Mutations in a minibinder against a Gemella adenylate cyclase

The binder covers an exposed strand of the target, the loop leading into it and one face of a neighbouring helix, a surface that mixes hydrophobic and charged side chains. The target is an adenylate cyclase from Gemella, possibly a single domain of the protein, and the binder has 63 residues.

Target sequence: MREKEIEFKNLLTEDEYQRLFTAFNLGEVNTIINKNYYYDDNNKTLKKSGAALRLRFSERKNEITLKIRGLKGNIEINVPITSELYLNAPQVLSSLPEVIMAELEAMNVSIKTPLLFQQITTMRKELKLPQGLLVLDKTIFLDNVVDYELEFEVNDYNDGKSAFEKILREFDIVERLTKPKIARAEEYAKNKL

Starting binder sequence: MSADPEIRITFEEDGSATVRLPDAGVVIKLTPDSDPDALLDPAFAQAGYTAEEVKAIIRRRLA

The two are predicted to dock like this:
């Protein structure tokens, strides 16, 4: 049996975000920053092969990740960033770690020039409440597109839903069906055209 | 359980690798001297998974 946390999500306007930020005094809360930068070539070779290549910068570690769809599950291969080549998430990756190249070769995947095609940088505030963990995200995408998101992580669906709905009502937040960040990033990229 | 497993492999700077099955709470550390069969097969079997693809990845790096 697998243990899962339940979460509720709602996109926010900037004003809604600021109301929650102020009401919960989140200026006193440490900001968790996660930066994710995604790479593929112009032919989307990795995507066509069921793979994804990412640079991740976080407070704990800086890593290059190859995510692949295995026959029996999803596999992440993480390698620490130790080279200056990867700092500041360059537009073009000039080389890849040998571990990642070896795995791509084993998959018969020949990527030409990995180019930055997506960014998801999340500035997260977390606050523990009696019914769950309140999470407030400011997320920056490519070309300075920004959105704001409320999440509420809970152990009990019914209590959590009631608490989440109370927060939305109390702060006059419009309820919005909210897609995952990666799906929103894709939509924002298309609308830029 | 119907969801596909999530498997995380981290190759460390010291030549070690860490294999995680977060949904099962499994963490396995390997060094270049480790036997992937001995370490991965029992832990993956207890979690209801097979280690075949992970062992191939580990062996390519350690070879």
């Amino acid at each position: 049996m697998r243990e899962k946390e339940i979460e509720f999500k709602n996109l926010l306007t900037e004003d809604e975000y600021q109301r929650l930020f102020t009401a919960f005094n989140l200026g006193e809360v440490n900001t968790i920053i996660n930066k994710n930068y995604y790479y593929d070539d112009n032919n989307k070779t990795l995507k066509k092969s069921g793979a994804a290549l990412r640079l991740r910068f976080s407070e704990r570690k800086n890593e290059i990740t190859l995510k692949i769809r295995g026959l029996k599950g999803n596999i992440e291969i993480n390698v620490p960033i130790t080279s200056e080549l990867y700092l500041n998430a360059p537009q073009v990756l000039s080389s890849l770690p040998e571990v990642i190249m070896a795995e791509l070769e084993a998959m018969n995947v020949s990527i030409k020039t990995p180019l930055l095609f997506q960014q998801i940088t999340t500035m997260r505030k977390e606050l523990k409440l009696p019914q769950g963990l309140l999470v407030l995200d400011k997320t920056i995408f490519l070309d300075n597109v920004v959105d704001y998101e409320l999440e509420f992580e809970v152990n009990d669906y019914n209590d959590g839903k009631s608490a989440f709905e109370k927060i939305l009502r109390e702060f006059d937040i419009v309820e919005r069906l909210t897609k995952p960040k990666i799906a929103r990033a894709e939509e924002y990229a298309k609308n830029k055209l | 359980m119907s969801a596909d497993p999530e498997i995380r492999i981290t190759f460390e700077e010291d030549g070690s690798a860490t294999v995680r099955l977060p949904d099962a709470g499994v963490v396995i550390k390997l060094t270049p001297d480790s036997d992937p069969d001995a370490l991965l097969d029992p832990a993956f079997a207890q979690a209801g998974y097979t280690a075949e693809e992970v062992k191939a990845i580990i062996r390519r790096r350690l070879a």

All structures and effects on binding described here are computed, and none is measured. In the starting design, the binder's first strand pairs through its backbone with target N74, E76 and N78, while its second helix lies against target I75, I77, V99, E103 and A106. Each trial makes one mutation in the binder and is compared with the incumbent, the best design up to that point.

Trial 1 changes P to V at position 22, a loop residue with no steady contact to the target. Predicted affinity increases, and the variant becomes the incumbent. The backbone of V22 forms a hydrogen bond to target R2. Elsewhere, the backbone of binder G48 gains one to target K72, and binder P5 loses its backbone bond with target N74. Replacing proline frees an amide and relaxes the loop, which may let it meet R2.

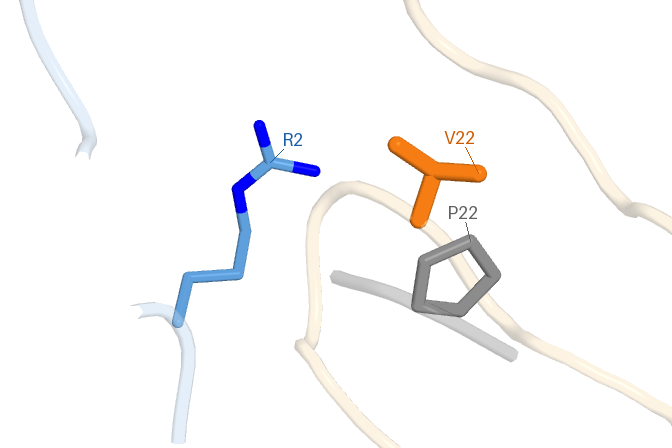
P to V at position 22 near target R2, with the old side chain in gray, the new one in orange and target residues in blue. Each close-up shows one of several predicted models, with close polar atoms joined by dashes; the description keeps to bonds found in a majority of the models.

Trial 2 changes R to Y at position 61, in the second helix, where the arginine rests on target V99. The mutation is expected to reduce affinity greatly and is dropped. Y61 lies against target I77 and E103 and hydrogen-bonds to E103, and binder E6 reaches target K72 and G73. However, binder R8, I9 and E53 lose their packing against target E76, I75 and G70, respectively. The rigid ring probably makes room for itself at the expense of the wider interface.

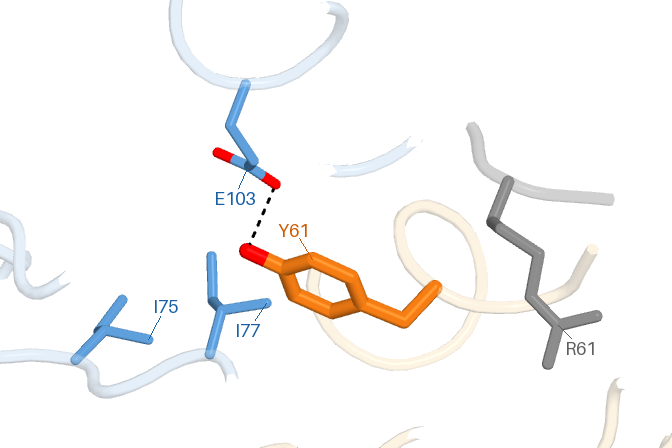
R to Y at position 61 with target I75, I77 and E103, the old binder laid onto the new pose.

Trial 3 changes P to A at position 5, in the loop before the first strand, where the proline now only grazes target K72, G73 and N74. Predicted affinity is essentially unchanged, so the incumbent stays. A5 settles against target N74 and E76, but a methyl group on these polar residues apparently adds little.

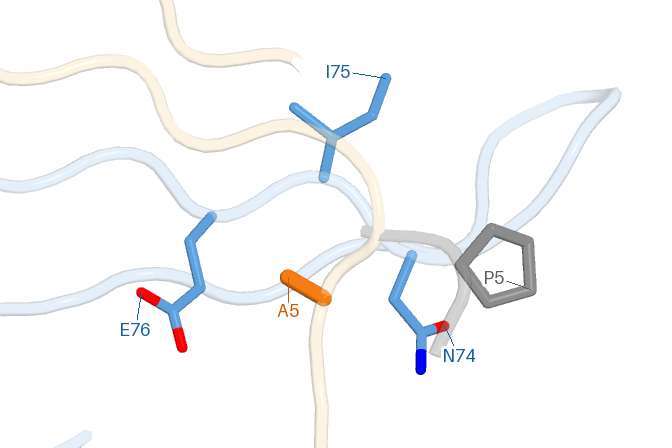
P to A at position 5 with target N74, I75 and E76, the old binder laid onto the new pose.

Trial 4 changes R to N at position 61, again replacing the arginine that lies on target V99. The variant is superior by the score and is carried forward. N61 keeps the V99 contact and adds a hydrogen bond to target E103, while binder P5 recovers its backbone bond with target N74. A compact amide seems able to reach the glutamate without the crowding inferred for tyrosine.

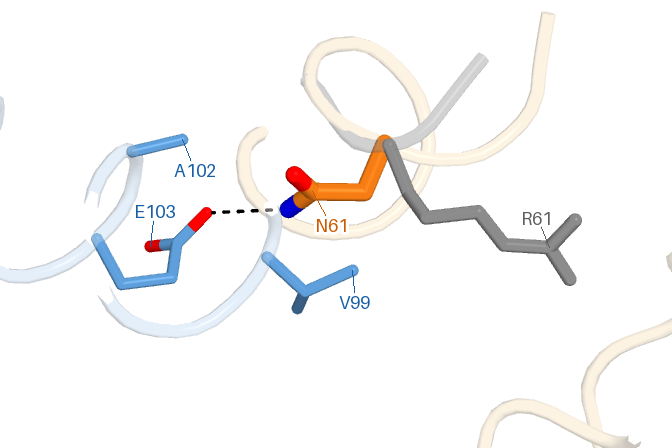
R to N at position 61 with target V99, A102 and E103.

Trial 5 changes I to E at position 9, a first-strand residue whose side chain meets target I75 and whose backbone pairs with target E76 and N78. Predicted affinity decreases sharply, and the mutation is discarded. The variant has no reliable placement on the target, so no new contacts can be assigned. Burying a carboxylate beside a hydrophobic side chain is a likely cause.

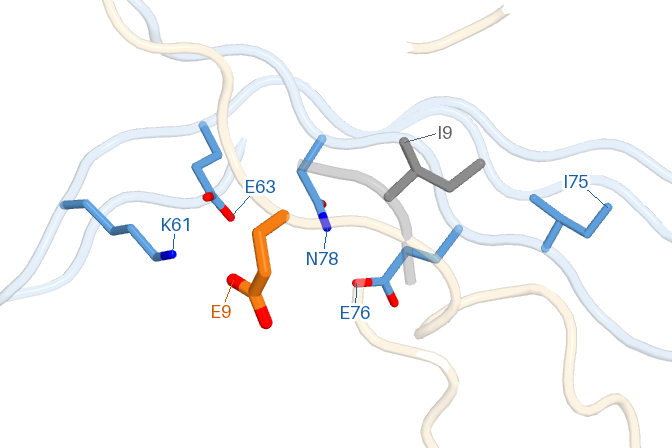
I to E at position 9 with target K61, E63, I75, E76 and N78, the variant laid onto the earlier design's pose.

Trial 6 changes P to G at position 5, where the proline has a backbone hydrogen bond with target N74. This is expected to enhance affinity, and the variant takes over as incumbent. G5 only brushes target K67, N74 and E76, so contacts do not explain the gain. Glycine may allow a loop conformation that is less accessible to proline and alanine.

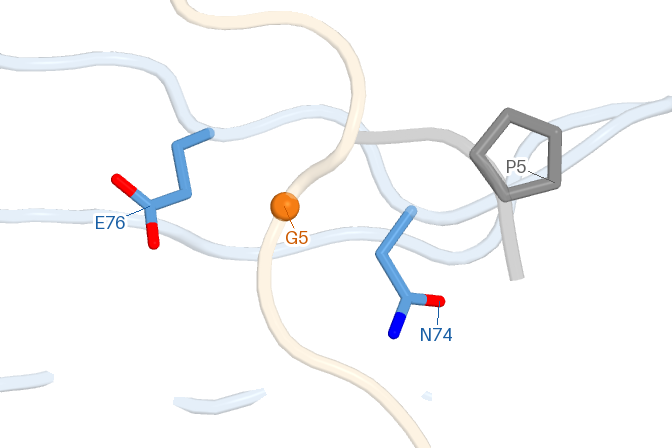
P to G at position 5 with target N74 and E76, the old binder laid onto the new pose.

Trial 7 changes N to S at position 61, where the asparagine touches target V99 and hydrogen-bonds to E103. By the score the variant is inferior, and N61 is kept. S61 still meets V99 but lacks the bond to E103, presumably because it is too short. Small size alone does not appear to be enough here.

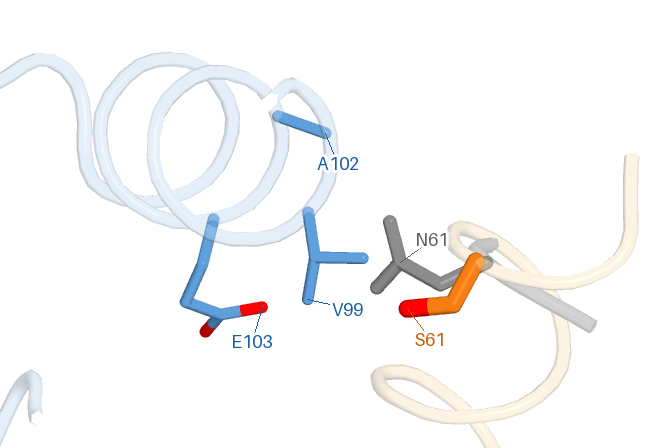
N to S at position 61 with target V99, A102 and E103.

Trial 8 changes I to T at position 9, replacing the isoleucine that sits on target I75 within the paired strand. A large decrease in predicted affinity follows, and the incumbent is retained. As with glutamate, the binder cannot be placed with confidence. Threonine is branched like isoleucine and suits strands, so the result suggests that even an uncharged polar group is costly at this site.

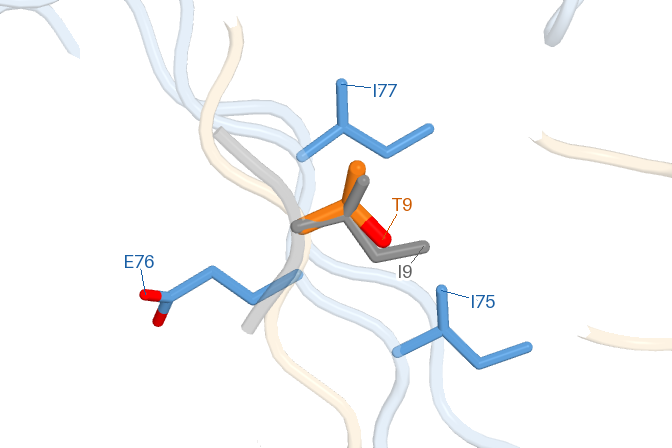
I to T at position 9 with target I75, E76 and I77.

Trial 9 changes A to E at position 3, a loop residue in marginal contact with target K67. No appreciable effect on affinity is expected, and the mutation is not adopted. Binder E3 has no lasting contact with the target. An opposite charge nearby evidently does not ensure a salt bridge, perhaps because this end of the chain is mobile.

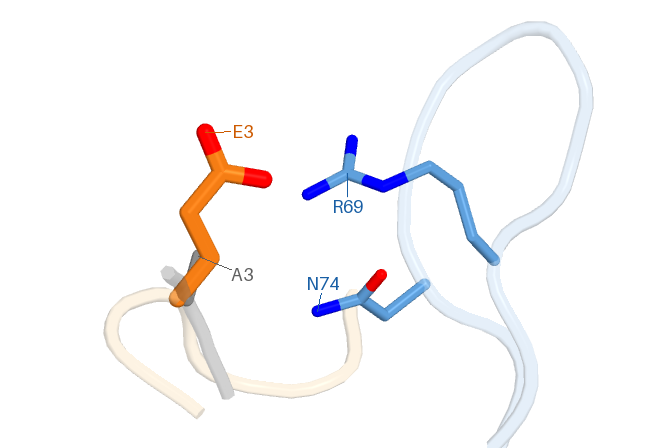
A to E at position 3 with target R69 and N74.

Trial 10 changes R to Y at position 60, in the second helix, where the arginine forms a salt bridge with target E103 and leans on A106. The variant is far inferior by the score and is set aside. Y60 makes only glancing contact with target A102 and E103. Binder N61 also loses its bond to E103, and binder I7 comes off target I75. The salt bridge probably helps to anchor the helix, a role that a neutral ring cannot fill.

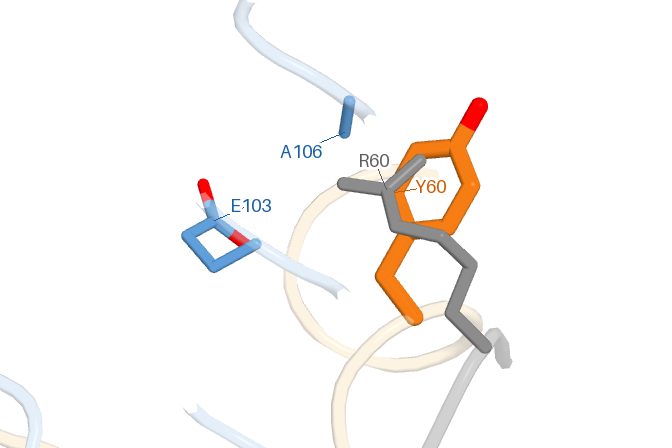
R to Y at position 60 with target E103 and A106.

Trial 11 changes I to V at position 9, shortening the side chain that contacts target I75 by one carbon. Predicted affinity holds about level, and I9 remains in the incumbent. V9 preserves the backbone bonds with target E76 and N78 but no longer packs against I75, while binder T10 gains a hydrogen bond to N78. Valine and threonine have nearly the same shape, so their different outcomes suggest that being nonpolar matters more than reaching I75.

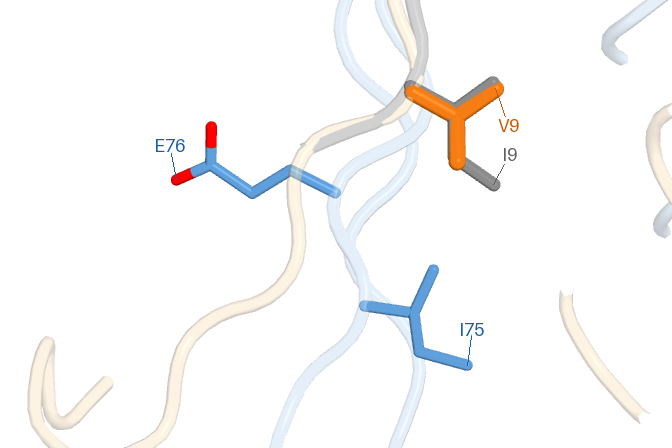
I to V at position 9 with target I75 and E76.

Trial 12 changes N to Y at position 61, replacing the amide that meets target V99 and E103. Affinity is expected to fall steeply, and the variant is not kept. Y61 hydrogen-bonds to E103 but rests on target I77 instead of V99. Binder T10, F11 and E53 gain contacts with target N78, V79 and K72, respectively, yet binder I7 and I9 both leave target I75, and E53 leaves G70. As in trial 2, a bond to E103 seems unable to offset the packing disturbed by the ring.

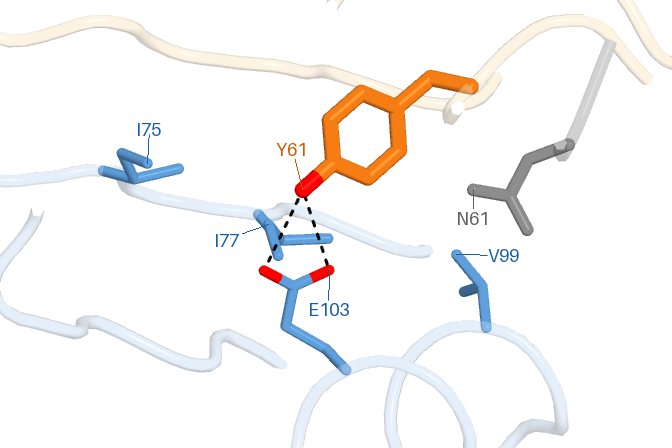
N to Y at position 61 with target I75, I77, V99 and E103, the old binder laid onto the new pose.

Trial 13 changes D to N at position 4, a loop residue that scarcely reaches target K67. The two designs are comparable by the score, so the incumbent stands. N4 lies against target K72 and bonds with its backbone, and binder T50 and E53 also engage K72. In exchange, binder G48 and Y49 release K72, and binder I7 loses its contact with target I75. The gains and losses appear to cancel.

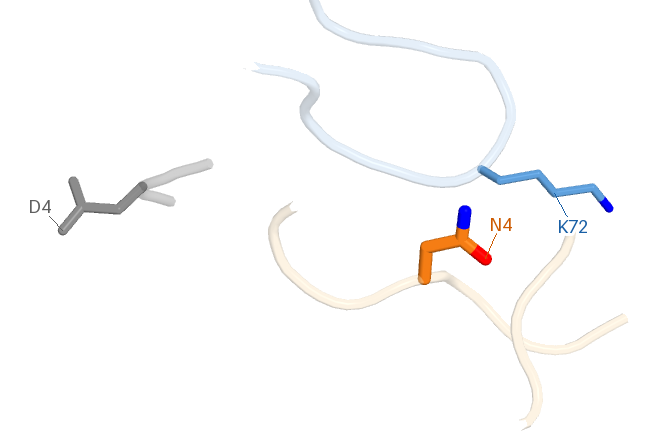
D to N at position 4 with target K72, the old binder laid onto the new pose.

Trial 14 changes I to N at position 7, a first-strand residue that covers target I75 and pairs with the backbone of N74 and E76. Predicted affinity decreases markedly, and the mutation is dropped. N7 retains the backbone bonds, and binder T10 adds a hydrogen bond to target N78, but position 7 no longer touches I75. A short polar side chain probably leaves this hydrophobic spot poorly covered, and asparagine is also less suited to strands.

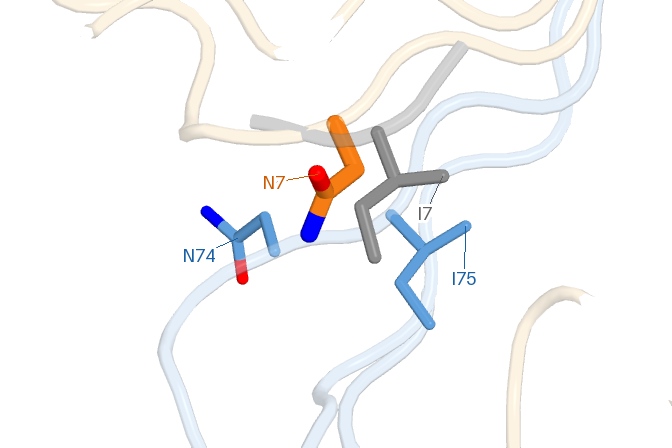
I to N at position 7 with target N74 and I75.

Trial 15 changes E to G at position 13, in the loop after the first strand, where the glutamate lies over target P80 and T82. Predicted affinity barely moves, and the incumbent is unchanged. G13 has no persistent contact with the target, which suggests that the packing at this edge contributes little.

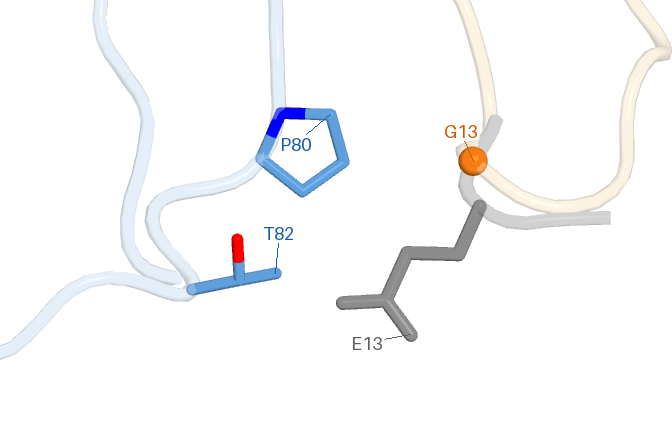
E to G at position 13 with target P80 and T82.

Trial 16 changes R to W at position 60, replacing the arginine that pairs with target E103 and touches A106. The mutation is expected to reduce affinity substantially, so R60 stays. W60 finds no stable contact, and the binder shifts on the target. Binder E6 meets target N74, and binder D23 and E53 form salt bridges with target R2 and K72, but binder I7 and I9 lose target I75, and E53 loses G70. As with tyrosine, the likely cause is the lost charge pair, possibly compounded by the shape of the ring.

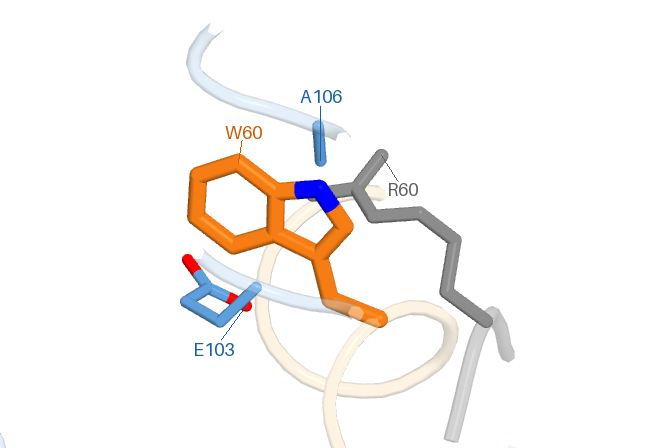
R to W at position 60 with target E103 and A106, the old binder laid onto the new pose.

Trial 17 changes I to R at position 7, where the isoleucine lies on target I75 and has backbone bonds with N74 and E76. The variant is about equal to the incumbent by the score and does not replace it. R7 keeps all of these contacts and adds a hydrogen bond to the backbone of target G73. Binder T10 gains a bond to target N78, while binder I9 loses target I75, and binder G48 and Y49 lose K72. Unlike asparagine, arginine has a long aliphatic stem that can plausibly stand in for isoleucine.

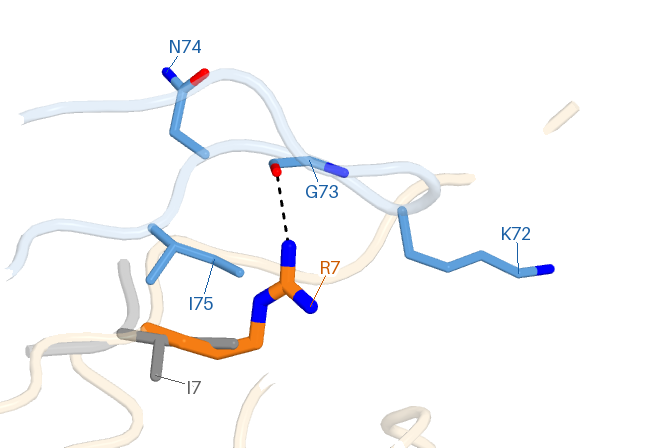
I to R at position 7 with target K72, G73, N74 and I75.

The best design overall is the one from trial 6, which carries P to G at position 5, P to V at position 22 and R to N at position 61. Its predicted affinity is much higher than that of the starting design, and its interface is modelled with confidence.

Final binder sequence: MSADGEIRITFEEDGSATVRLVDAGVVIKLTPDSDPDALLDPAFAQAGYTAEEVKAIIRRNLA

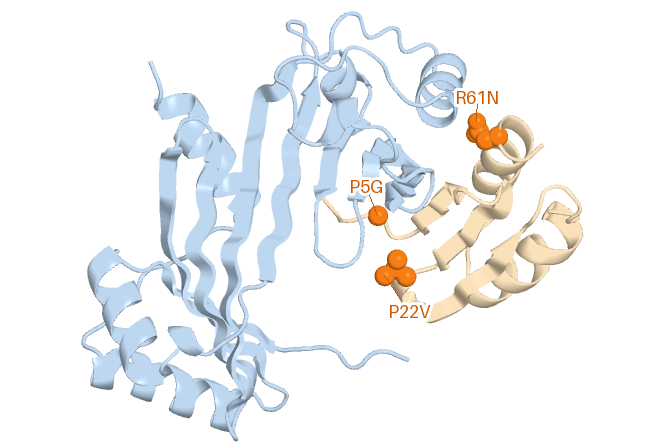
The whole final complex, with the target in pale blue, the binder in pale orange and the side chains that differ from the start as orange spheres.

For this target, the predictions favor a binder strand that pairs with N74, E76 and N78 and covers I75. Binder position 9 needs a nonpolar side chain such as I or V, and position 7 needs enough hydrocarbon to reach I75, as in I or R. Binder R8 pairs with target E76, F11 covers I77 and V99, and E53 and I57 pack from the second helix, although none of these was varied. On that helix, the predictions favor R at position 60 and a compact hydrogen-bonding N at position 61, both directed at target E103. In the loops they favor G at position 5 and V over P at position 22, while positions 3, 4 and 13 tolerate the changes tried. They disfavor E or T at position 9, N at position 7, a side chain as short as S at position 61, and aromatic rings at 60 or 61, which consistently cost packing on target I75.